Mutating a minibinder against aspartate kinase

The target is a bacterial aspartate kinase, possibly a single domain of it: MKDGLRTVPDGSEMDKFPMEGCKVIGGLFQAEFFSSPTKGVLTDILGQFAENRINLDLLTGRQTDDRLMVNCLVSSGDAERAKSLIQSDPDPGKHAVFREAVDVLSIFPHKADLRAVGLGLLAFAQKGIPLFGFCSSLSTLAFITDPNQTEMALSALGACFDLPKAVSTASEE

The starting binder is: MDENELYVEIKKKDDDDGTRYYLVVKYGGRTLIVEIDSPNPKILSGSSVKILDIDDDDLEIVNL

Folding the sequences together gives this model.
Amino acid sequence: MKDGLRTVPDGSEMDKFPMEGCKVIGGLFQAEFFSSPTKGVLTDILGQFAENRINLDLLTGRQTDDRLMVNCLVSSGDAERAKSLIQSDPDPGKHAVFREAVDVLSIFPHKADLRAVGLGLLAFAQKGIPLFGFCSSLSTLAFITDPNQTEMALSALGACFDLPKAVSTASEE
Amino acid sequence: MDENELYVEIKKKDDDDGTRYYLVVKYGGRTLIVEIDSPNPKILSGSSVKILDIDDDDLEIVNL
Repeated sequence: MKDGLRTVPDGSEMDKFPMEGCKVIGGLFQAEFFSSPTKGVLTDILGQFAENRINLDLLTGRQTDDRLMVNCLVSSGDAERAKSLIQSDPDPGKHAVFREAVDVLSIFPHKADLRAVGLGLLAFAQKGIPLFGFCSSLSTLAFITDPNQTEMALSALGACFDLPKAVSTASEE
Repeated sequence: MDENELYVEIKKKDDDDGTRYYLVVKYGGRTLIVEIDSPNPKILSGSSVKILDIDDDDLEIVNL
């Protein structure tokens, strides 16, 4: 356990973090959960999604004894059904924030390098770009973005990362 | 000093309600602290909560 990573690419030195892929998925609805006093709430909501054939495009986070920090993304076409299912339960419904439209911006591979995560967060923070969530998985670093800001986010990331041209798609297309 | 170097570390804080994990990012004299759900860099996530107004001196580097 140590002081963390020390090396930072400098824009004047053109030492960008290399990436092989970049993609954007649009047409998504976000339900973000922050806290729940009731254990098993997330499992119950996901069970209802399965019964109603609502596919998850992204699920991040977890529920612990005293905290819920979860992002649930579904296609915009499923948004009203997903929202109704969540709101039908007063406990999780009052702890959810809904965003009617989000994109997911993914860059890869990050090679489990915390510097990539830090640079990504710095890029958003330095430009004041809203970040609605993020996750690091196996080889992918993903950011949940406002669709109106996704191009600015790509530009900001391009200052720190060597990105290929983004592949854009829409959920359920 | 090291203001032009990127520092990124996962830290934690234990309290009565359990363990919380944080990603601490320092660059250019600025500190960015974001709560994350896991100490594992290969599988972690953060919420929409922006920069936390806390001092990382109260946080511990994650062991094992």

All structures and outcomes described here are model predictions, and none comes from an experiment.

1. Problem: Say we engineer p.Met1Pro, p.Glu9Gln and p.Ile43Phe into the binder. Met1 and Glu9 make no lasting target contact, while Ile43, in a loop, grazes target Ser136. Gain, loss, or no real change in binding? Solution: A predicted gain, so this design becomes the baseline, the best so far and the one to build on. Phe43 rests against target Ser137 and Leu138, Gln9 brushes target Asp3, and Pro1 stays clear. The ring probably helps by covering more of the target loop, though this design does not isolate it.

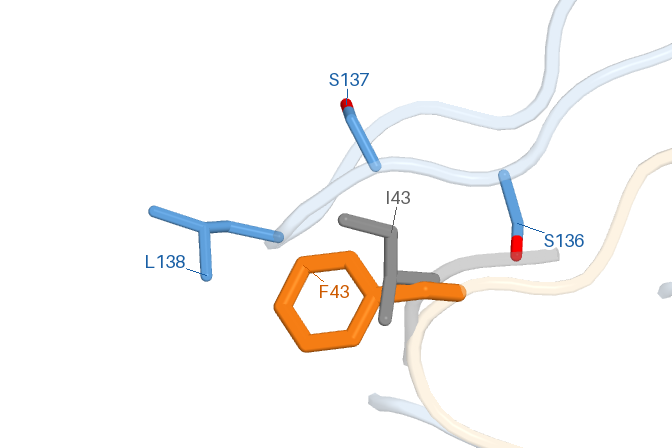
The p.Ile43Phe mutation, with the old side chain gray, the new one orange, and target Ser136, Ser137 and Leu138 blue. Throughout, dashed lines are the polar contacts of just the one model drawn; a bond that most other predictions lack is treated as absent in the text.

2. Problem: Binder Arg20 forms a salt bridge with target Asp65. Binder Arg30 hydrogen-bonds to the backbone of target Ala125 and touches neighboring Gln126. Binder Asp37 lies against target Gly61 and Arg62, salt-bridging the latter. Identify the impact of p.Arg20Phe, p.Arg30Lys and p.Asp37Ser. Solution: Predicted binding strength decreases, and the baseline stands. Phe20 loses contact, Lys30 only skims target Gln126, and Ser37 meets target Arg62 without a charge. The lost polar interactions likely outweigh a new contact between binder Ile36 and target Phe134.

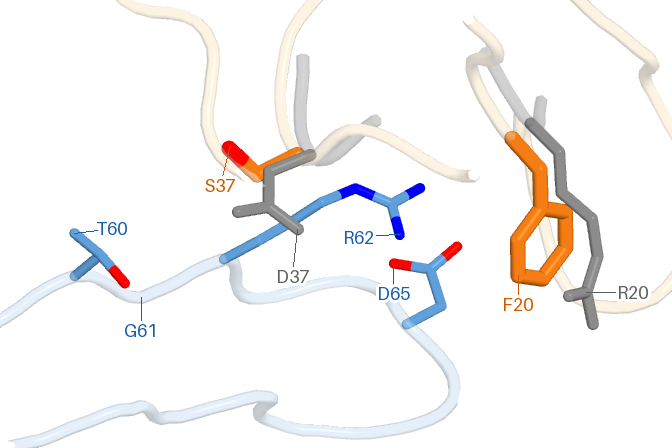
The p.Asp37Ser and p.Arg20Phe mutations with target Gly61, Arg62 and Asp65.

3. Problem: On the binder's first and third strands, Val8 sits against target Leu114 and Gly118, and Leu32 against target Leu121 and Ala125. Is p.Val8Met with p.Leu32Trp deleterious to binding? Solution: Yes, severely so in the prediction, and both are discarded. No reliable bound structure emerges. One or both larger side chains may not fit against the target helix.

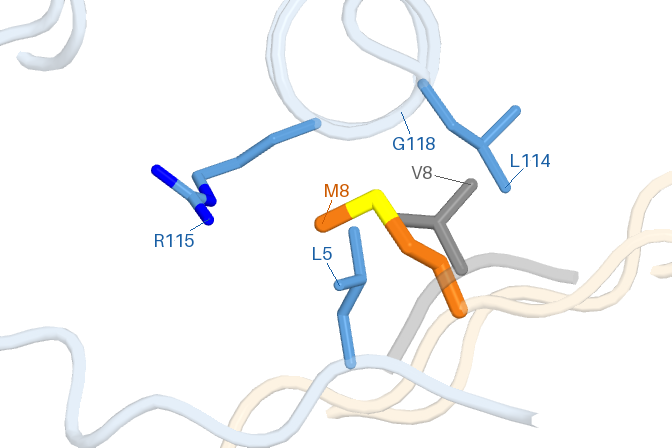
The p.Val8Met mutation with target Leu114, Arg115 and Gly118.

4. Problem: Binder Leu52 lies in a loop, with no persistent target contact. Any binding penalty from p.Leu52Gln? Solution: None; it is a predicted bonus and joins the baseline. Gln52 also stays off the target, so contacts do not explain the gain.

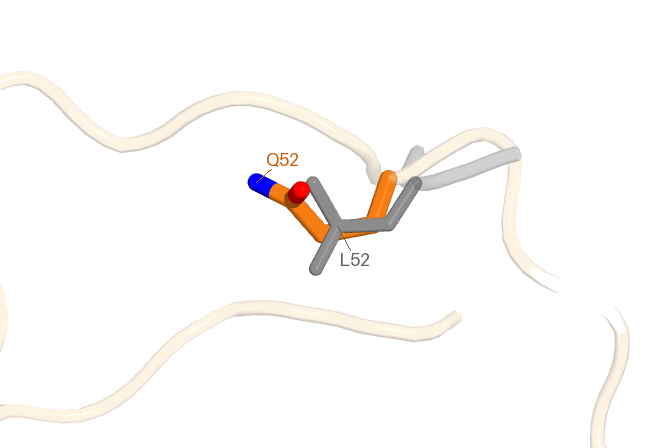
The p.Leu52Gln mutation, with no target residue near enough to draw.

5. Problem: Gly46, in the binder's fourth strand, shares a backbone hydrogen bond with target Phe134, and binder Ile51 grazes target Ala125. Does p.Gly46Ala with p.Ile51Asn improve binding? Solution: Yes, a computed improvement, and both carry forward. Ala46 keeps the bond and, along with binder Leu44, now nestles against target Phe134. Asn51 makes no lasting contact, and binder Ser48 loses a backbone hydrogen bond to target Glu32. The added methyl plausibly fills a small gap, but either mutation could be responsible.

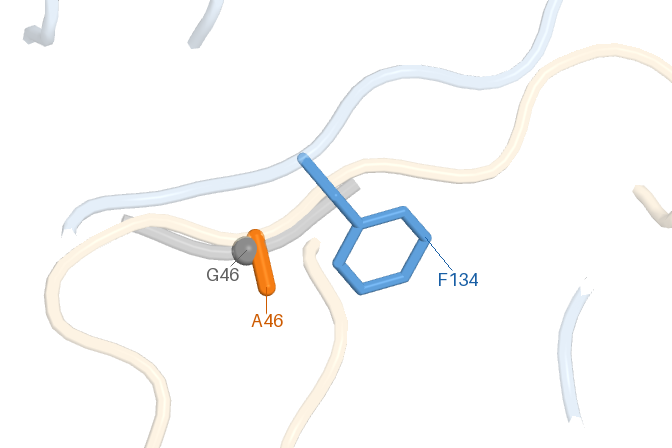
The p.Gly46Ala mutation with target Phe134.

6. Problem: Say we introduce p.Tyr7Arg and p.Phe43Gly. Tyr7 has no regular target partner, while Phe43 leans on target Leu138. Gain, loss, or no real change? Solution: A predicted loss, so neither is kept. Arg7 finds no partner either, and Gly43 only brushes target Ser136. Removing the ring's nonpolar contact is the likelier cause.

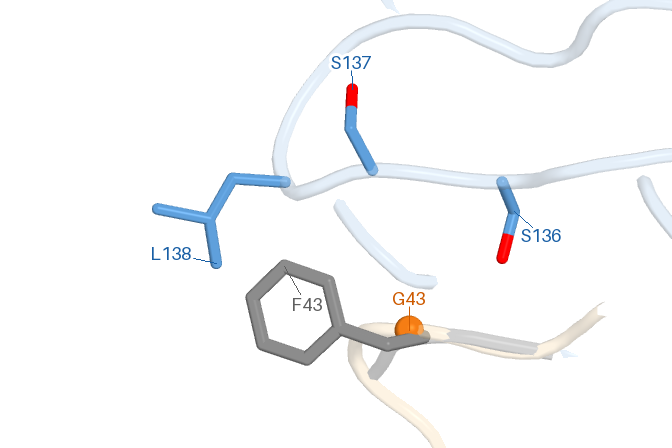
The p.Phe43Gly mutation with target Ser136, Ser137 and Leu138.

7. Problem: Glu35, in the binder's third strand, lies along target Arg62 and forms a salt bridge with it. Identify the impact of p.Glu35Tyr. Solution: Modelled binding strength decreases, and Glu35 stays. Tyr35 touches and hydrogen-bonds to the arginine, but a neutral side chain apparently cannot replace the charge pairing.

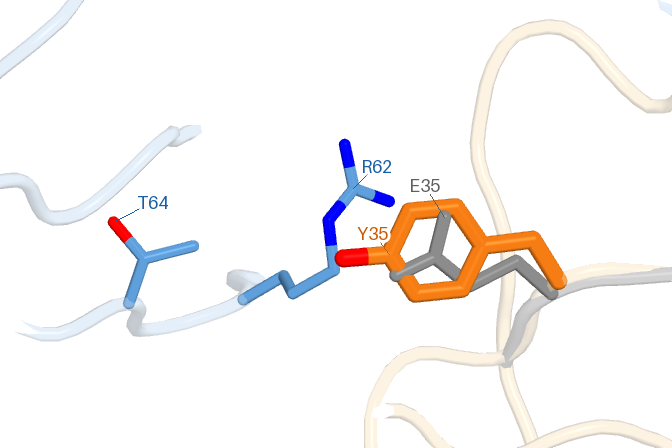
The p.Glu35Tyr mutation with target Arg62 and Thr64.

8. Problem: Binder Asp17, in a loop, skims target Asp65, and Leu23, in the binder's second strand, presses on target Val117. Is p.Asp17Glu with p.Leu23Gly deleterious? Solution: Yes, predicted binding falls steeply, and the baseline holds. Glu17 approaches the like-charged target Asp66, Gly23 loses contact, and binder Leu32 parts from target Leu122. Repulsion and a hole in the hydrophobic interface may both contribute.

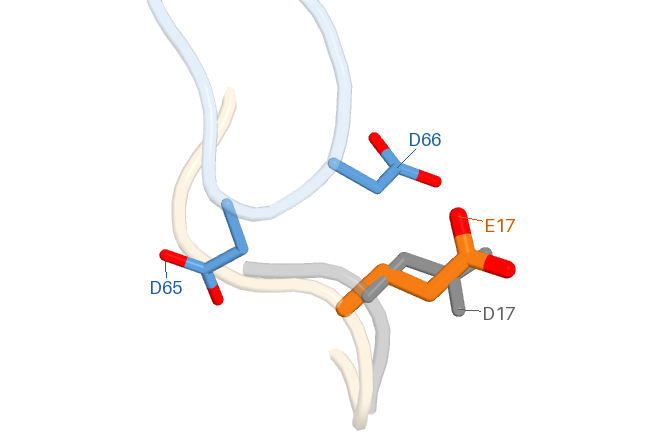
The p.Asp17Glu mutation with target Asp65 and Asp66.

9. Problem: Binder Asp16, in a loop, makes only glancing contact with target Asp65. Any penalty from p.Asp16Glu? Solution: Essentially none is predicted, and no bonus either, so Asp16 remains. Glu16 keeps the same charge and marginal contact, which probably explains why little changes.

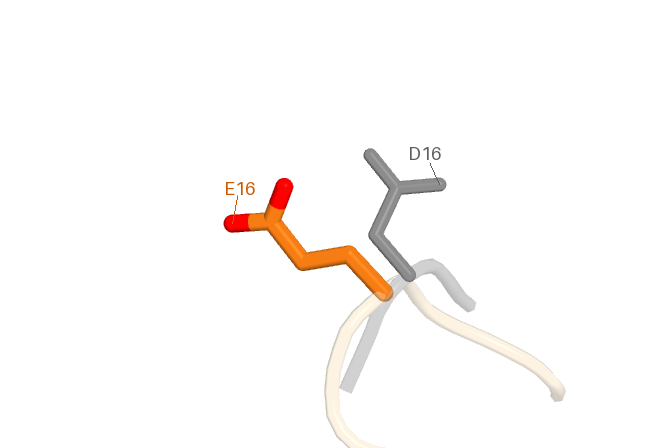
The p.Asp16Glu mutation, with no target residue near enough to draw.

10. Problem: Binder Glu35 salt-bridges target Arg62, and binder Ala46 both touches target Phe134 and pairs with its backbone. Does p.Glu35Asp with p.Ala46Val represent an improvement? Solution: No, a large predicted regression, and neither is adopted. Both positions keep their interactions, but others shift. Binder Pro41 gains a backbone hydrogen bond to target Ser136, and binder Val49 reaches target Leu121 and Ala125. Meanwhile, binder Ile36 leaves target Phe134, and binder Asp37 loses its contact with target Gly61 and its bridge to Arg62. The shorter acid, the bulkier valine, or both may disturb how the binder sits.

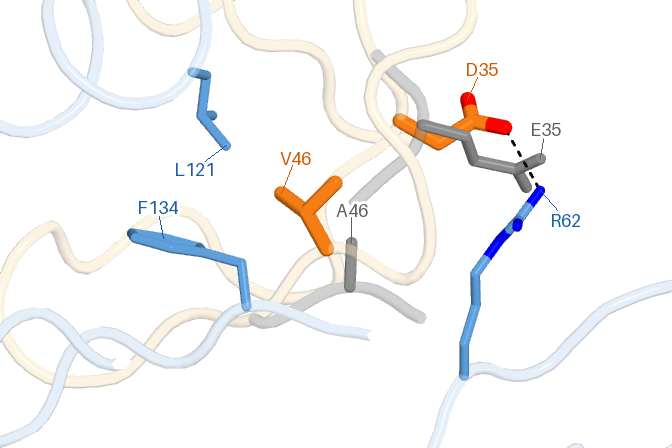
The p.Ala46Val and p.Glu35Asp mutations with target Arg62, Leu121 and Phe134.

11. Problem: Say we engineer p.Phe43Leu, replacing the ring that rests on target Leu138. Gain, loss, or no real change? Solution: A computed loss, so Phe43 is retained. Leu43 merely grazes target Ser136, as isoleucine and glycine do here. Being hydrophobic seems insufficient without the ring's reach.

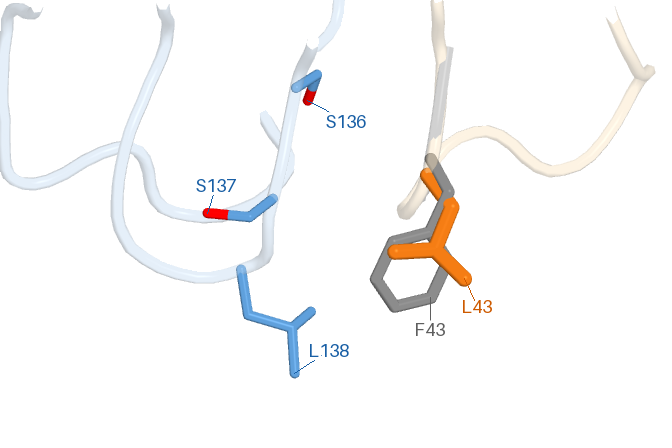
The p.Phe43Leu mutation with target Ser136, Ser137 and Leu138.

12. Problem: Binder Arg30 touches target Gln126, while binder Ser48 hydrogen-bonds to target Glu32 and pairs with the backbone of target Phe132. Identify the impact of p.Arg30Gln with p.Ser48Asn. Solution: Predicted binding strength increases, and both enter the baseline. Gln30 adds a hydrogen bond to target Gln126. Asn48 keeps the backbone pairing but gives up target Glu32. The bond between the glutamines may account for the gain, though neither mutation is tested alone.

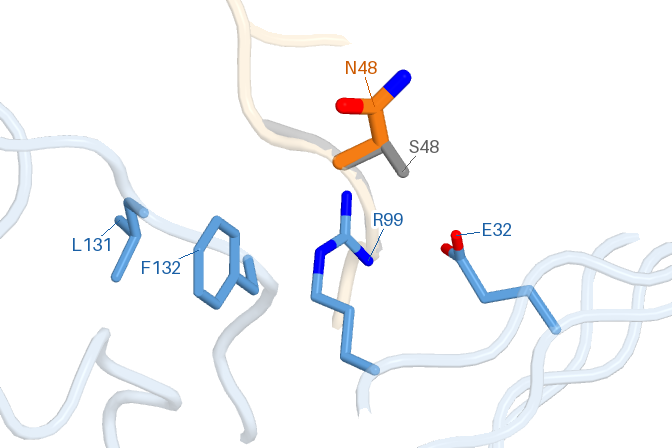
The p.Ser48Asn mutation with target Glu32, Arg99, Leu131 and Phe132.

13. Problem: Binder Glu35 and Asp37 both salt-bridge target Arg62. The former also makes a backbone hydrogen bond with it, and the latter touches target Gly61. Is p.Glu35Gln with p.Asp37Ala deleterious? Solution: Yes, strongly so in the model, and both acids stay. Gln35 scarcely reaches the arginine, and Ala37 simply rests against it. Stripping these negative partners from a positive side chain is the probable cause.

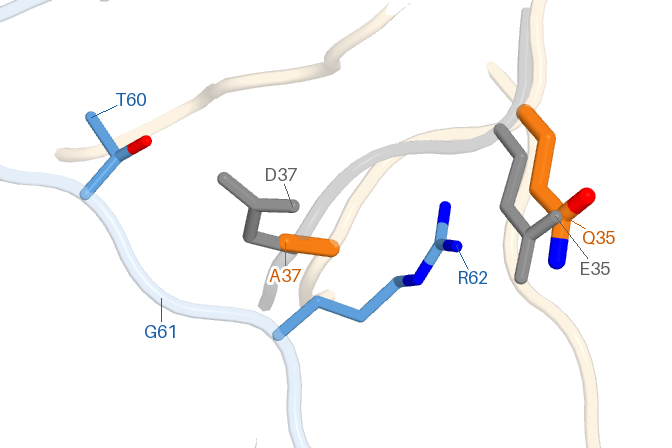
The p.Asp37Ala and p.Glu35Gln mutations with target Thr60, Gly61 and Arg62.

14. Problem: Ile10, in the binder's first strand, sits on target Leu114, and binder Glu35 holds target Arg62 as above. Any penalty from p.Ile10Trp with p.Glu35Asp? Solution: Yes, a heavy predicted penalty, leaving the baseline unchanged. Trp10 hardly contacts target Leu114, Asp35 keeps the salt bridge without the backbone hydrogen bond, and binder Ile36 and Leu44 both leave target Phe134. An oversized ring or a shortened acid could loosen the fit, and their effects cannot be separated here.

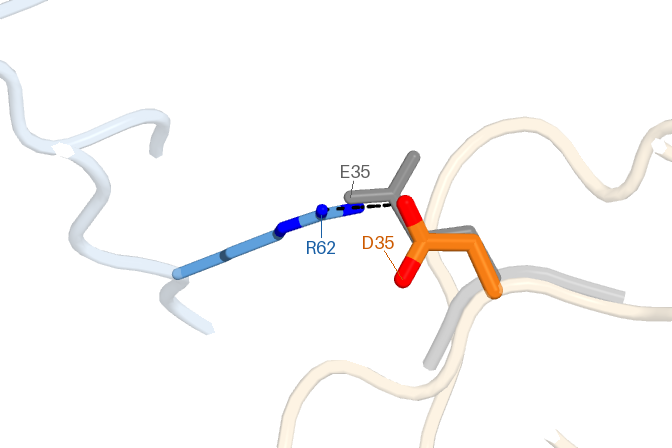
The p.Glu35Asp mutation with target Arg62.

15. Problem: Binder Glu35 still has its salt bridge and backbone hydrogen bond to target Arg62. Does p.Glu35Trp improve binding? Solution: No, a predicted regression, and it is set aside. Trp35 keeps the backbone bond and spreads over target Arg62, Thr64 and Met69. Binder Ser47 gains hydrogen bonds to the arginine, and binder Leu44 touches target Ser136. However, neither binder position 35 nor Asp37 now salt-bridges the arginine, and Asp37 leaves target Gly61. Extra contact apparently does not repay the lost charge pairing.

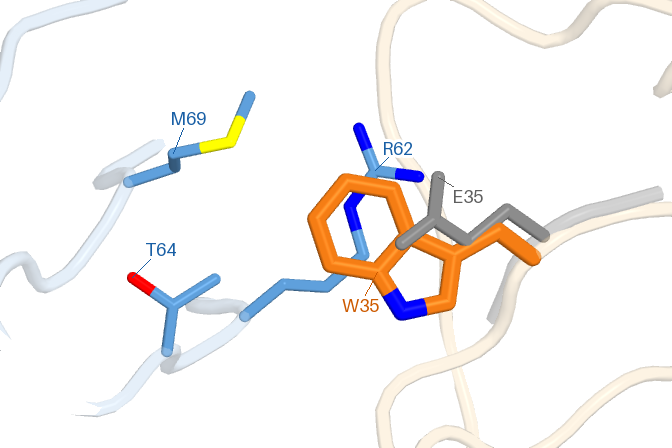
The p.Glu35Trp mutation with target Arg62, Thr64 and Met69.

16. Problem: Say we introduce p.Ser47Asn in the fourth strand, where Ser47 hydrogen-bonds to target Glu32 and touches target Asn71. Gain, loss, or no real change? Solution: No real change is predicted, and the baseline keeps Ser47. Asn47 makes the same contacts, suggesting that either small polar residue serves.

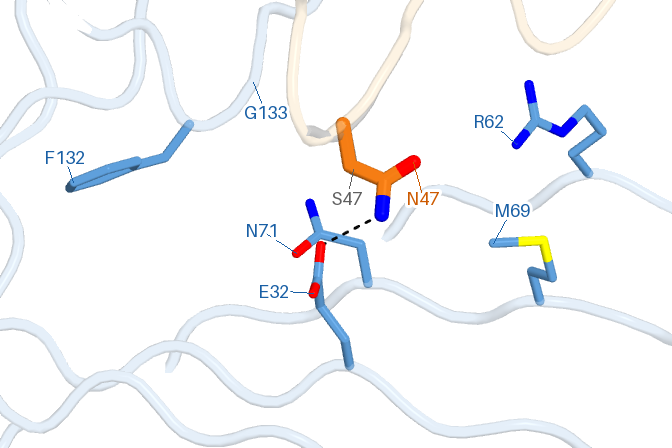
The p.Ser47Asn mutation with nearby target residues, including Glu32 and Asn71.

17. Problem: Binder Ile10 contacts target Leu114, and binder Lys42 contacts target Leu138. Binder Val49 pairs with the backbone of target Leu131 and tucks against target Leu131, Gly133 and Phe134. Identify the impact of p.Ile10Leu, p.Lys42Val and p.Val49Asp. Solution: Predicted binding strength decreases sharply, and all are dropped. The modelled complex is too uncertain to assign contacts. Placing a charge in the nonpolar surroundings of position 49 is a plausible cause, but the other mutations may contribute.

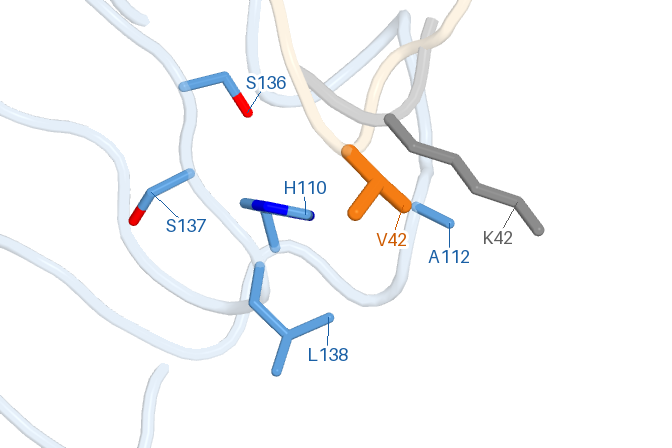
The p.Lys42Val mutation with nearby target residues, including Ala112 and Leu138.

The best design overall is design 12, which has a confidently modelled interface and is predicted to bind far better than the start. It carries p.Met1Pro, p.Glu9Gln, p.Arg30Gln, p.Ile43Phe, p.Gly46Ala, p.Ser48Asn, p.Ile51Asn and p.Leu52Gln.

Its sequence is: PDENELYVQIKKKDDDDGTRYYLVVKYGGQTLIVEIDSPNPKFLSASNVKNQDIDDDDLEIVNL

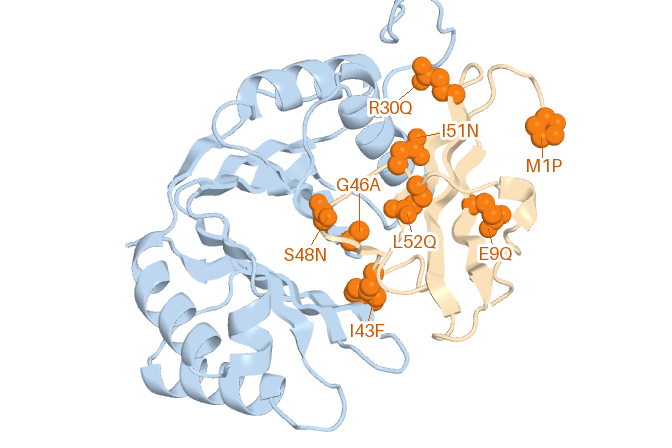
The final complex, with the target pale blue, the binder pale orange, and side chains that differ from the start as orange spheres.

The predictions favor a binder whose residues 44, 46, 48 and 49 pair with the target backbone between Leu131 and Ser136. Alongside that pairing, binder Val8, Ile10, Leu23 and Leu32 cover the target helix from Leu114 to Ala125 with medium-sized hydrophobic side chains, and binder Ile36, Leu44, Ala46 and Val49 gather around target Phe134.

The clearest side-chain preferences are phenylalanine at binder position 43, reaching target Leu138, and glutamate at 35, which joins binder Asp37 in engaging target Arg62. Serine or asparagine suits position 47, and glutamine is favored at 52 for reasons the contacts do not reveal. Binder Gln30 and Ala46 look useful, though each is supported only in combination with another mutation.

The predictions argue against neutralizing the acids beside target Arg62, even in exchange for more contact, and against removing the ring at binder position 43. On the less certain evidence of combined mutations, they also discourage added bulk at binder positions 8, 10, 32 and 46, shorter side chains at 23 and 35, and a negative charge at 49.